User: This site on the lipoate–protein ligase from Desulfurococcus puts greasy side chains beside acidic ones and an exposed strand edge. How does a nanobody cover the first while giving the polar groups partners to replace water?

Target: MRFVKTVRGEKTVEIEVEVSDCRIKRVVFSGDFFAYPDDVVEKLEEALKDCGSDECVGEAFKEARKALLIGVEWDVLENEVRNALKTLCSSSPAED

Starting nanobody: QVQLVETGGGLVQPGGSLRLSCTASGYTIKNHTMNWVRQAPGKGLEWLSGISDNRGETYYVDSVKGRFTISRDNAKNTLYLQMNSLQPDDTAVYFCARFRKYGSGRGGKSYWGQGTQVTVSS

Predicted starting complex, target first:
């Protein structure tokens, strides 16, 4: 299942999250923002793969938060990933 | 080859002013968002100001609004930072930079100057 969220403010950021079996399969961040070091967003996207919990998501963002981010806040990105995981996992029957 | 070179740093007393310059070669600065960033001793990078590639809109972190002014001269391919009312907390190495943008695709890399030292001391 796939979640796409557009975060609007002064800048527009799009967050795409794909979830299967209550685990993140893919996250892509795009939009009018900048980040440094140059690979920090790709490293974050890779670290989020297979996350199935808020703790896993929090750990992935911990390293990324050391980096420079312009145009959007780290808290905003993290909260949307958590929300996507919760939403998409709640839509899947866990056990019946 | 893209190169950014900062000049204009130095020693200044509290309340003083400095104007930093950043001259670019190997690309045209008006086509990119350009930024000023600083790093105080023992601290991380702090973004200060940016000027957009669209009509030259300017942006500032709250702590420098009203004191610092970013500008550019496209004919000279040069970015400026006018710094007024300088305080000891403004002591840092100042960099100009073009960051990689995450717009409609993923390409490019960031480019940084070597930095210029600004020291505010009584």

Model: Initially, binder Phe99 in CDR3 and framework residues Leu45, Trp47 and Trp112 cover the hydrophobic patch, while other CDR3 residues meet the acids and backbone. Numbering is sequential along each chain, not an antibody scheme. All structures and binding effects here come from computation rather than measurement.

User: What does K101I do in the binder's CDR3?

Model: Predicted affinity decreases. Lys101 rests against target Phe34, and the isoleucine candidate has no reliable placement. Branching near the backbone may suit this loop poorly.

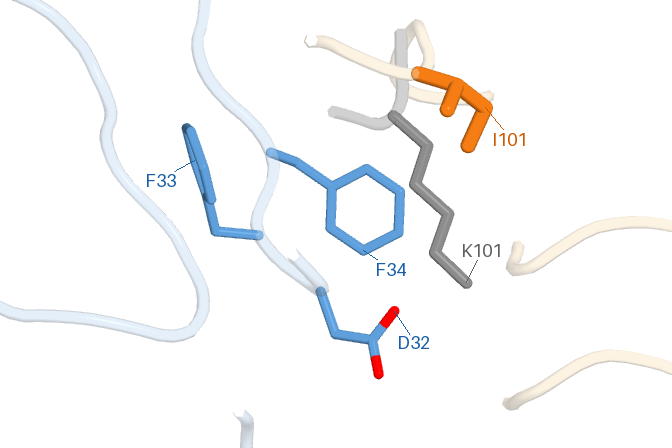
K101I overlaid on the earlier pose near target Asp32 and Phe34, with the old side chain gray, the new orange and target residues blue. Here and below, any dashes link polar atoms that lie close in one sampled model; only those that persist from model to model count as bonds in the text.

User: And F99Y?

Model: It is predicted to weaken binding greatly. Phe99 nestles among target Phe34, Tyr36, Leu68 and Ile70. Tyrosine's contacts are uncertain, but its hydroxyl may lose water there without finding a partner.

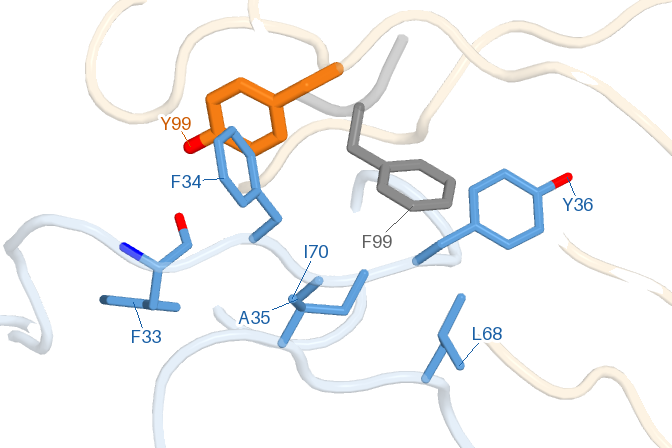
F99Y overlaid on the earlier pose among target Phe34, Tyr36, Leu68 and Ile70.

User: What about S110Y, late in CDR3?

Model: Predicted affinity is far lower. Ser110 touches target Tyr36 and hydrogen-bonds to Asp38 through both backbone and side chain. No dependable complex emerges with tyrosine, whose ring may be too bulky.

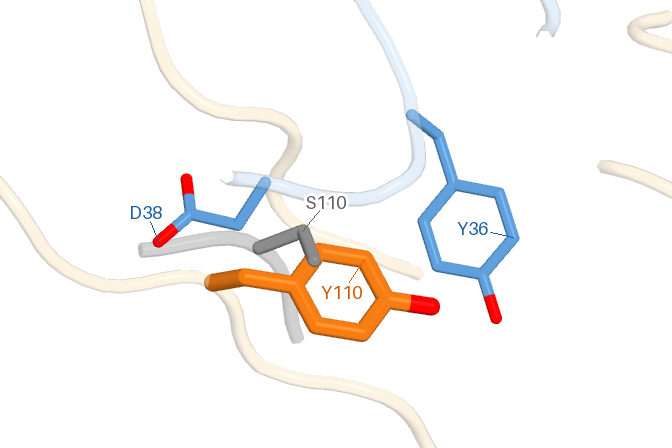
S110Y beside target Tyr36 and Asp38.

User: Suppose Y59L, R100H and S110K come together?

Model: The set is computed to be very unfavorable, with no settled pose. Tyr59 in CDR2 only grazes the target, but Arg100 forms a salt bridge with target Glu42 and, like Ser110, holds target Asp38. Disturbing those polar contacts could explain it, though no swap is isolated.

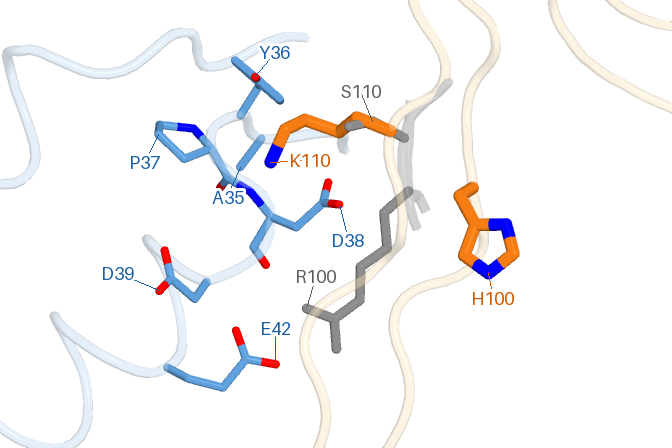
R100H and S110K overlaid on the earlier pose near target Tyr36, Asp38 and Glu42.

User: How does R106W in CDR3 fare?

Model: It is predicted to be harmful. Arg106 pairs with target Glu42 and Glu45 and hydrogen-bonds to the target's Phe29 backbone. Tryptophan, whose position is unclear, has no charge to offer those helix acids.

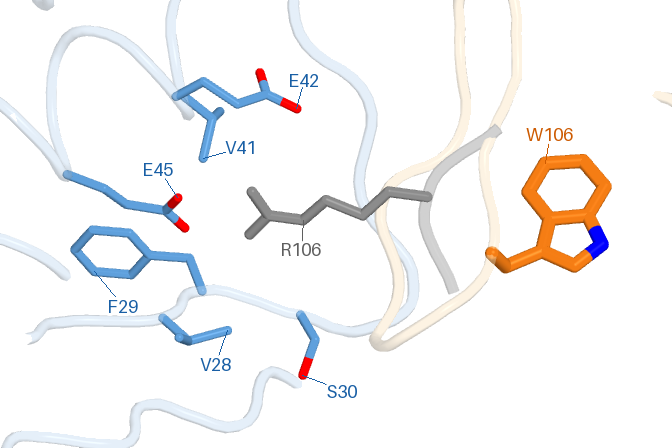
R106W near target Phe29, Glu42 and Glu45.

User: And K101E, Y102A and R106H?

Model: Predicted affinity decreases sharply, and the arrangement becomes uncertain. Tyr102 lies against target Phe33 and Val41 and hydrogen-bonds to the target's Glu42 and Asp38 backbone. Alanine removes that side chain, while the other swaps make the loop less positive beside an acidic surface. Any could contribute.

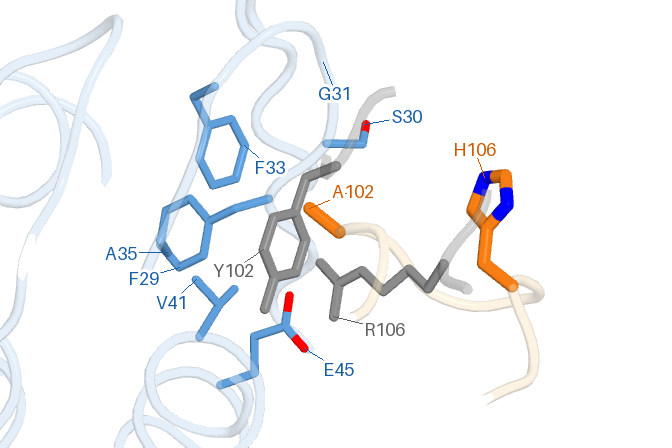
Y102A and R106H near target Phe29, Phe33, Val41 and Glu45.

User: What happens with R100K?

Model: Predicted affinity increases, and this becomes the working design. Lysine keeps arginine's contacts with target Asp38 and its salt bridge to Glu42, while binder Tyr102 now also presses against that glutamate. The slimmer cation may let its neighbor settle closer.

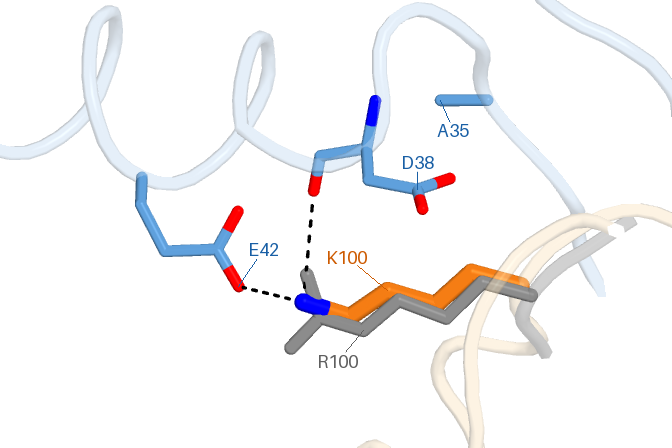
R100K beside target Ala35, Asp38 and Glu42.

User: What does S110R do on that background?

Model: It is computed to be strongly unfavorable. Serine's hydrogen bonds to target Asp38 give way to an unresolved interface. Arginine complements the acid's charge, so the trouble is probably size or geometry.

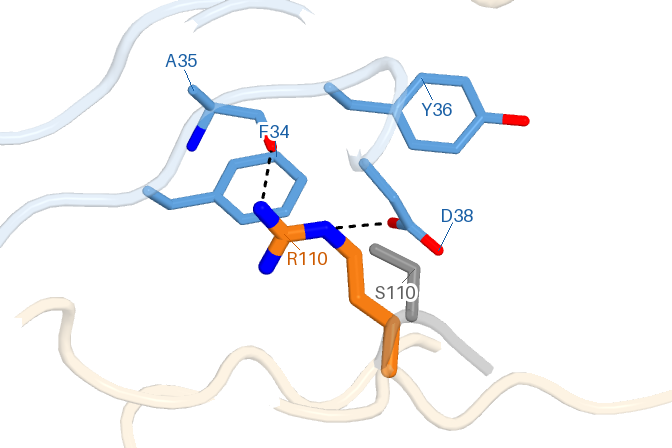
S110R near target Tyr36 and Asp38.

User: And F99Y with Lys100 present in the binder?

Model: Predicted affinity is again much lower. Phenylalanine's hydrophobic contacts have no trustworthy counterpart in this candidate, suggesting the hydroxyl is unwelcome with either neighbor.

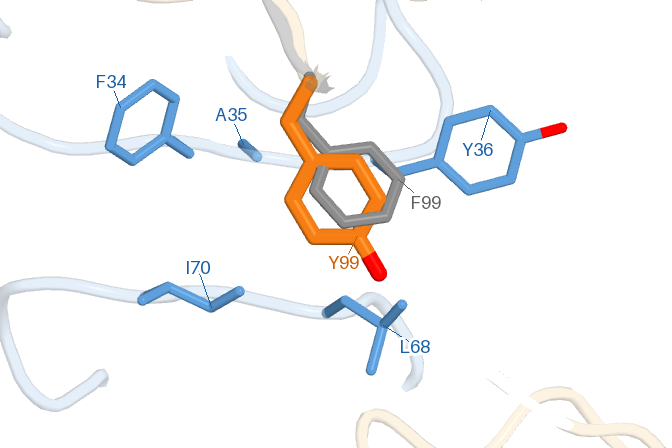
F99Y among target Phe34, Tyr36, Leu68 and Ile70.

User: How about F99R, R106N and S110D?

Model: Together they are predicted to weaken binding severely, leaving no clear pose. Charge replaces a ring on the greasy patch, the cation serving target Glu42 and Glu45 disappears, and an acid replaces serine beside target Asp38. Each is a plausible cost.

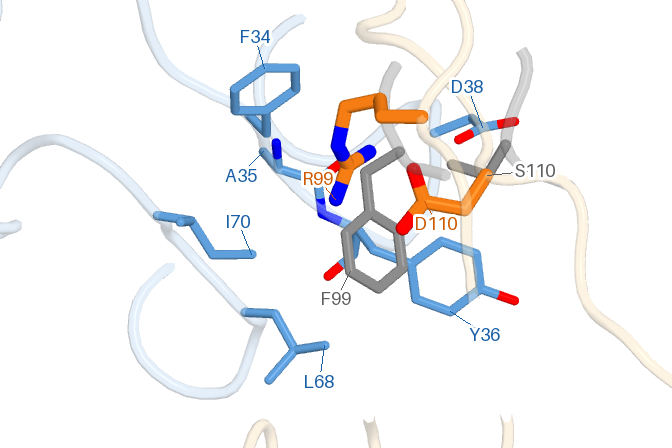
F99R and S110D overlaid on the earlier pose near target Phe34, Tyr36 and Asp38.

User: What of Y59H, K100Y and K109N?

Model: This candidate is predicted to be very harmful to binding, and its contacts cannot be assigned. In the working design, Tyr59 hydrogen-bonds to target Lys11, Lys100 pairs with target Glu42, and Lys109 in CDR3 just brushes target Asp38. Losing the salt bridge is one possible cause.

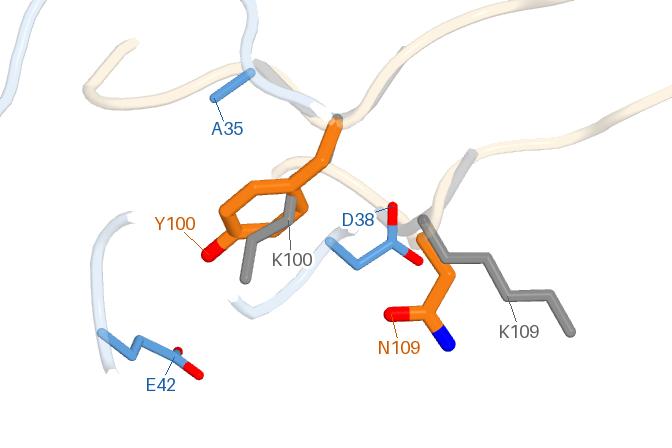
K100Y and K109N near target Ala35, Asp38 and Glu42.

User: And Y59A, F99Y and K109G?

Model: Predicted affinity decreases steeply, with no convincing placement. F99Y on the hydrophobic patch could suffice, given its effect alone, so this says little about removing the bond to target Lys11 or the glancing contact with target Asp38.

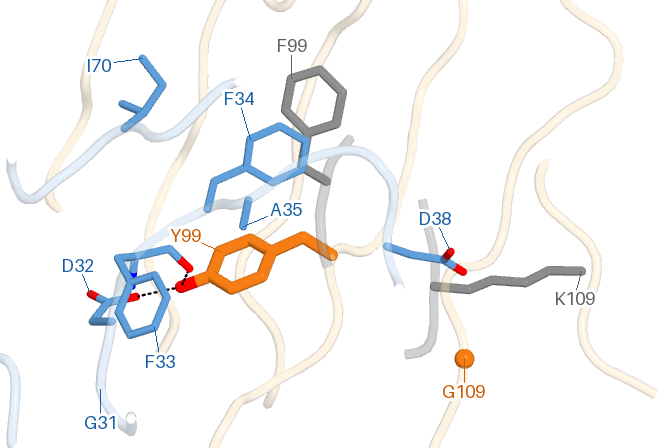
F99Y and K109G near target Phe34, Asp38 and Ile70.

User: What comes of D53G, F99L and K101Q?

Model: The combination is computed to be favorable, and all three swaps carry forward. Position 53 in CDR2 has no lasting target contact before or after. Leu99 keeps only target Phe34 among phenylalanine's partners, and Gln101 touches that ring as lysine does. These contacts don't explain the gain, and no single swap can take credit.

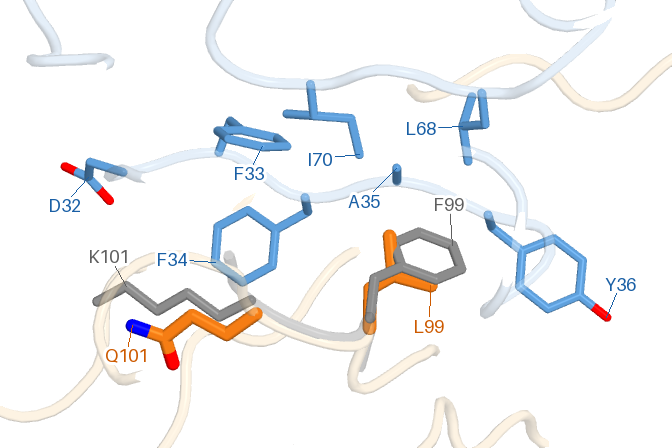
F99L and K101Q near target Phe34, Tyr36, Leu68 and Ile70.

User: What about Y59M alone?

Model: It is predicted to be harmless but no help, so the working design keeps Tyr59. Methionine loses the hydrogen bond to target Lys11, while binder Lys100 gains a backbone bond to target Ala35. Either the lost bond matters little or the changes offset each other.

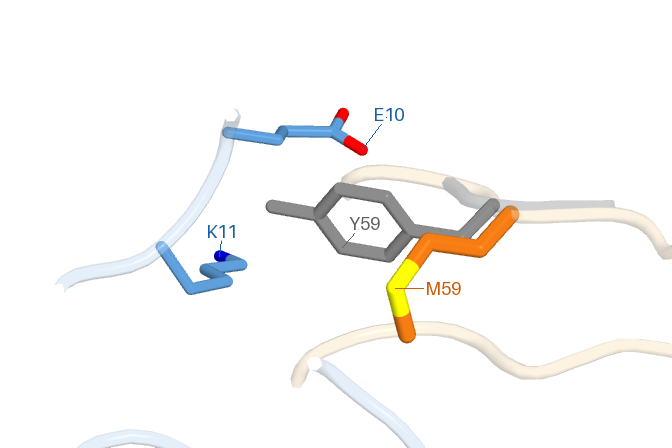
Y59M beside target Glu10 and Lys11.

User: And G53S, Q101A and G103S?

Model: Predicted affinity is about the same, and the working design stands. Ser53 makes no persistent contact, Ala101 still touches target Phe34, and Ser103 retains glycine's backbone bond to target Gly31. Binder Lys100 also gains the bond to target Ala35. The existing contacts seem to tolerate these small side chains.

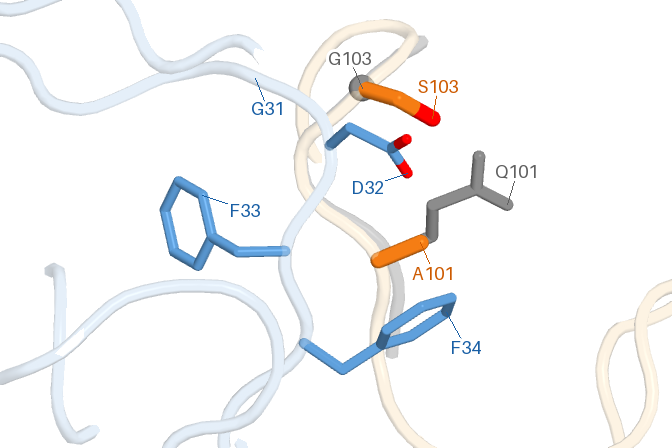
Q101A and G103S near target Gly31, Asp32 and Phe34.

User: How do G53D, L99F and Q101D compare?

Model: Predicted affinity is lower. Phe99 regains target Tyr36, Leu68 and Ile70, so more contact need not mean a better design. Asp53 finds no stable partner, and Asp101 still touches target Phe34. Added negative charge near an acidic target may hurt, but its effect cannot be separated from that of L99F.

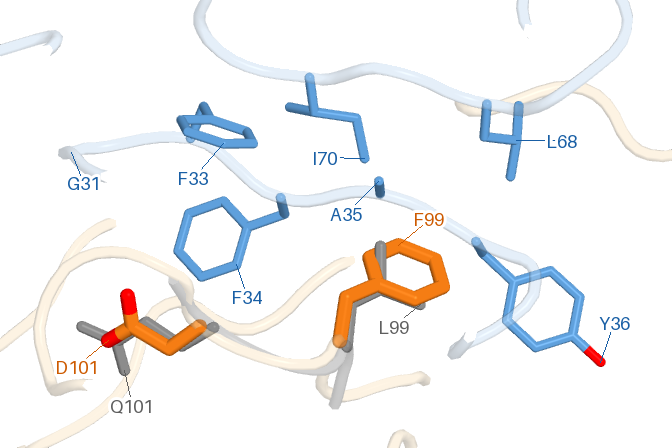
L99F and Q101D near target Phe34, Tyr36, Leu68 and Ile70.

User: What does Q101H do?

Model: It is predicted to strengthen binding and joins the working design. Histidine keeps the contact with target Phe34 and adds packing and a hydrogen bond with target Asp32. Its polar ring plausibly suits a spot between an aromatic and an acid. Binder Lys100 also bonds to target Ala35, though that bond appears in candidates with no gain too.

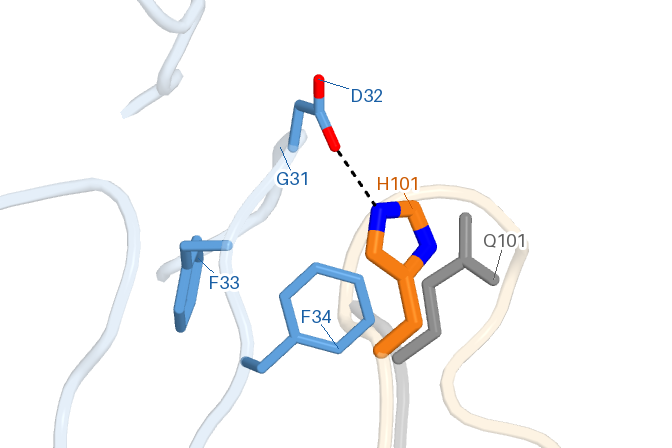
Q101H beside target Asp32 and Phe34.

User: And K100H, R106G and S110D?

Model: They are computed to be highly unfavorable, with no well-defined complex. The swaps remove both cations that pair with target Glu42 and put a carboxylate where serine bonds to target Asp38. Poorer charge matching is a likely reason, though the individual shares are unknown.

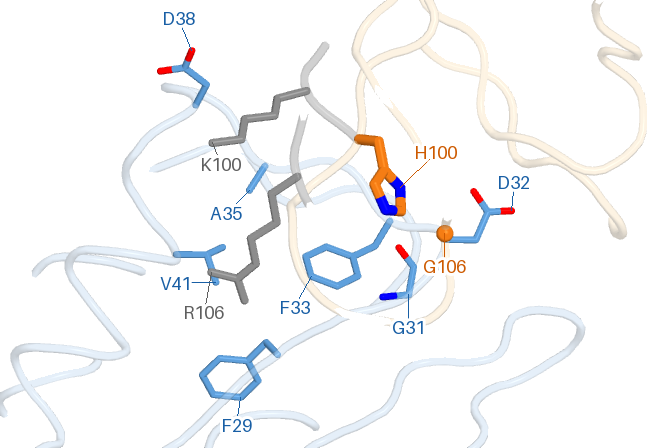
K100H and R106G near target Phe29, Ala35 and Asp38.

User: Which design comes out best, and what does this target want?

Model: The best carries D53G, F99L, R100K and K101H, with a confidently modelled interface and predicted affinity far higher than at the start.

Final nanobody: QVQLVETGGGLVQPGGSLRLSCTASGYTIKNHTMNWVRQAPGKGLEWLSGISGNRGETYYVDSVKGRFTISRDNAKNTLYLQMNSLQPDDTAVYFCARLKHYGSGRGGKSYWGQGTQVTVSS

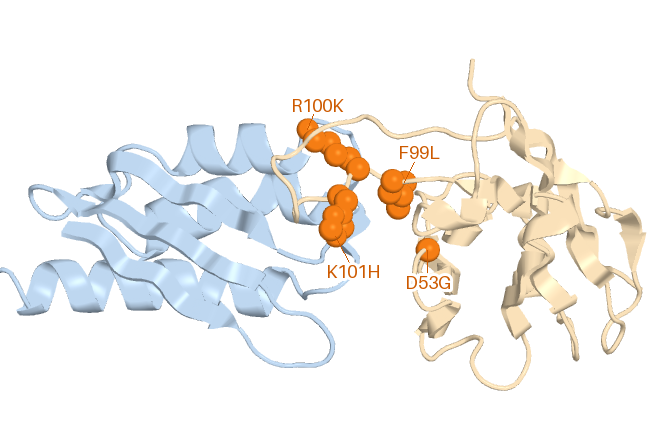
The final complex, with the target pale blue, the binder pale orange and side chains that differ from the start as orange spheres.

The predictions favor a CDR3 that answers the target's acids with cations: Lys100 for target Glu42, and Arg106 for target Glu42 and Glu45. Binder Tyr102 supplies both ring packing and hydrogen bonds, while the backbones of Lys100, Tyr102 and Gly103 pair with the target's main chain from Gly31 to Ala35. At binder position 101 they favor histidine, which reaches both target Asp32 and Phe34, and at 110 a small serine beside target Asp38.

For the hydrophobic patch, they favor nonpolar cover, with Leu99 on target Phe34 and framework Val37, Leu45, Trp47 and Trp112 over target Tyr36, Leu68 and Ile70. They argue against tyrosine at binder position 99, isoleucine at 101, tryptophan at 106 and bulk at 110, and, less directly, against combinations that strip the salt bridges or add acids to the loop.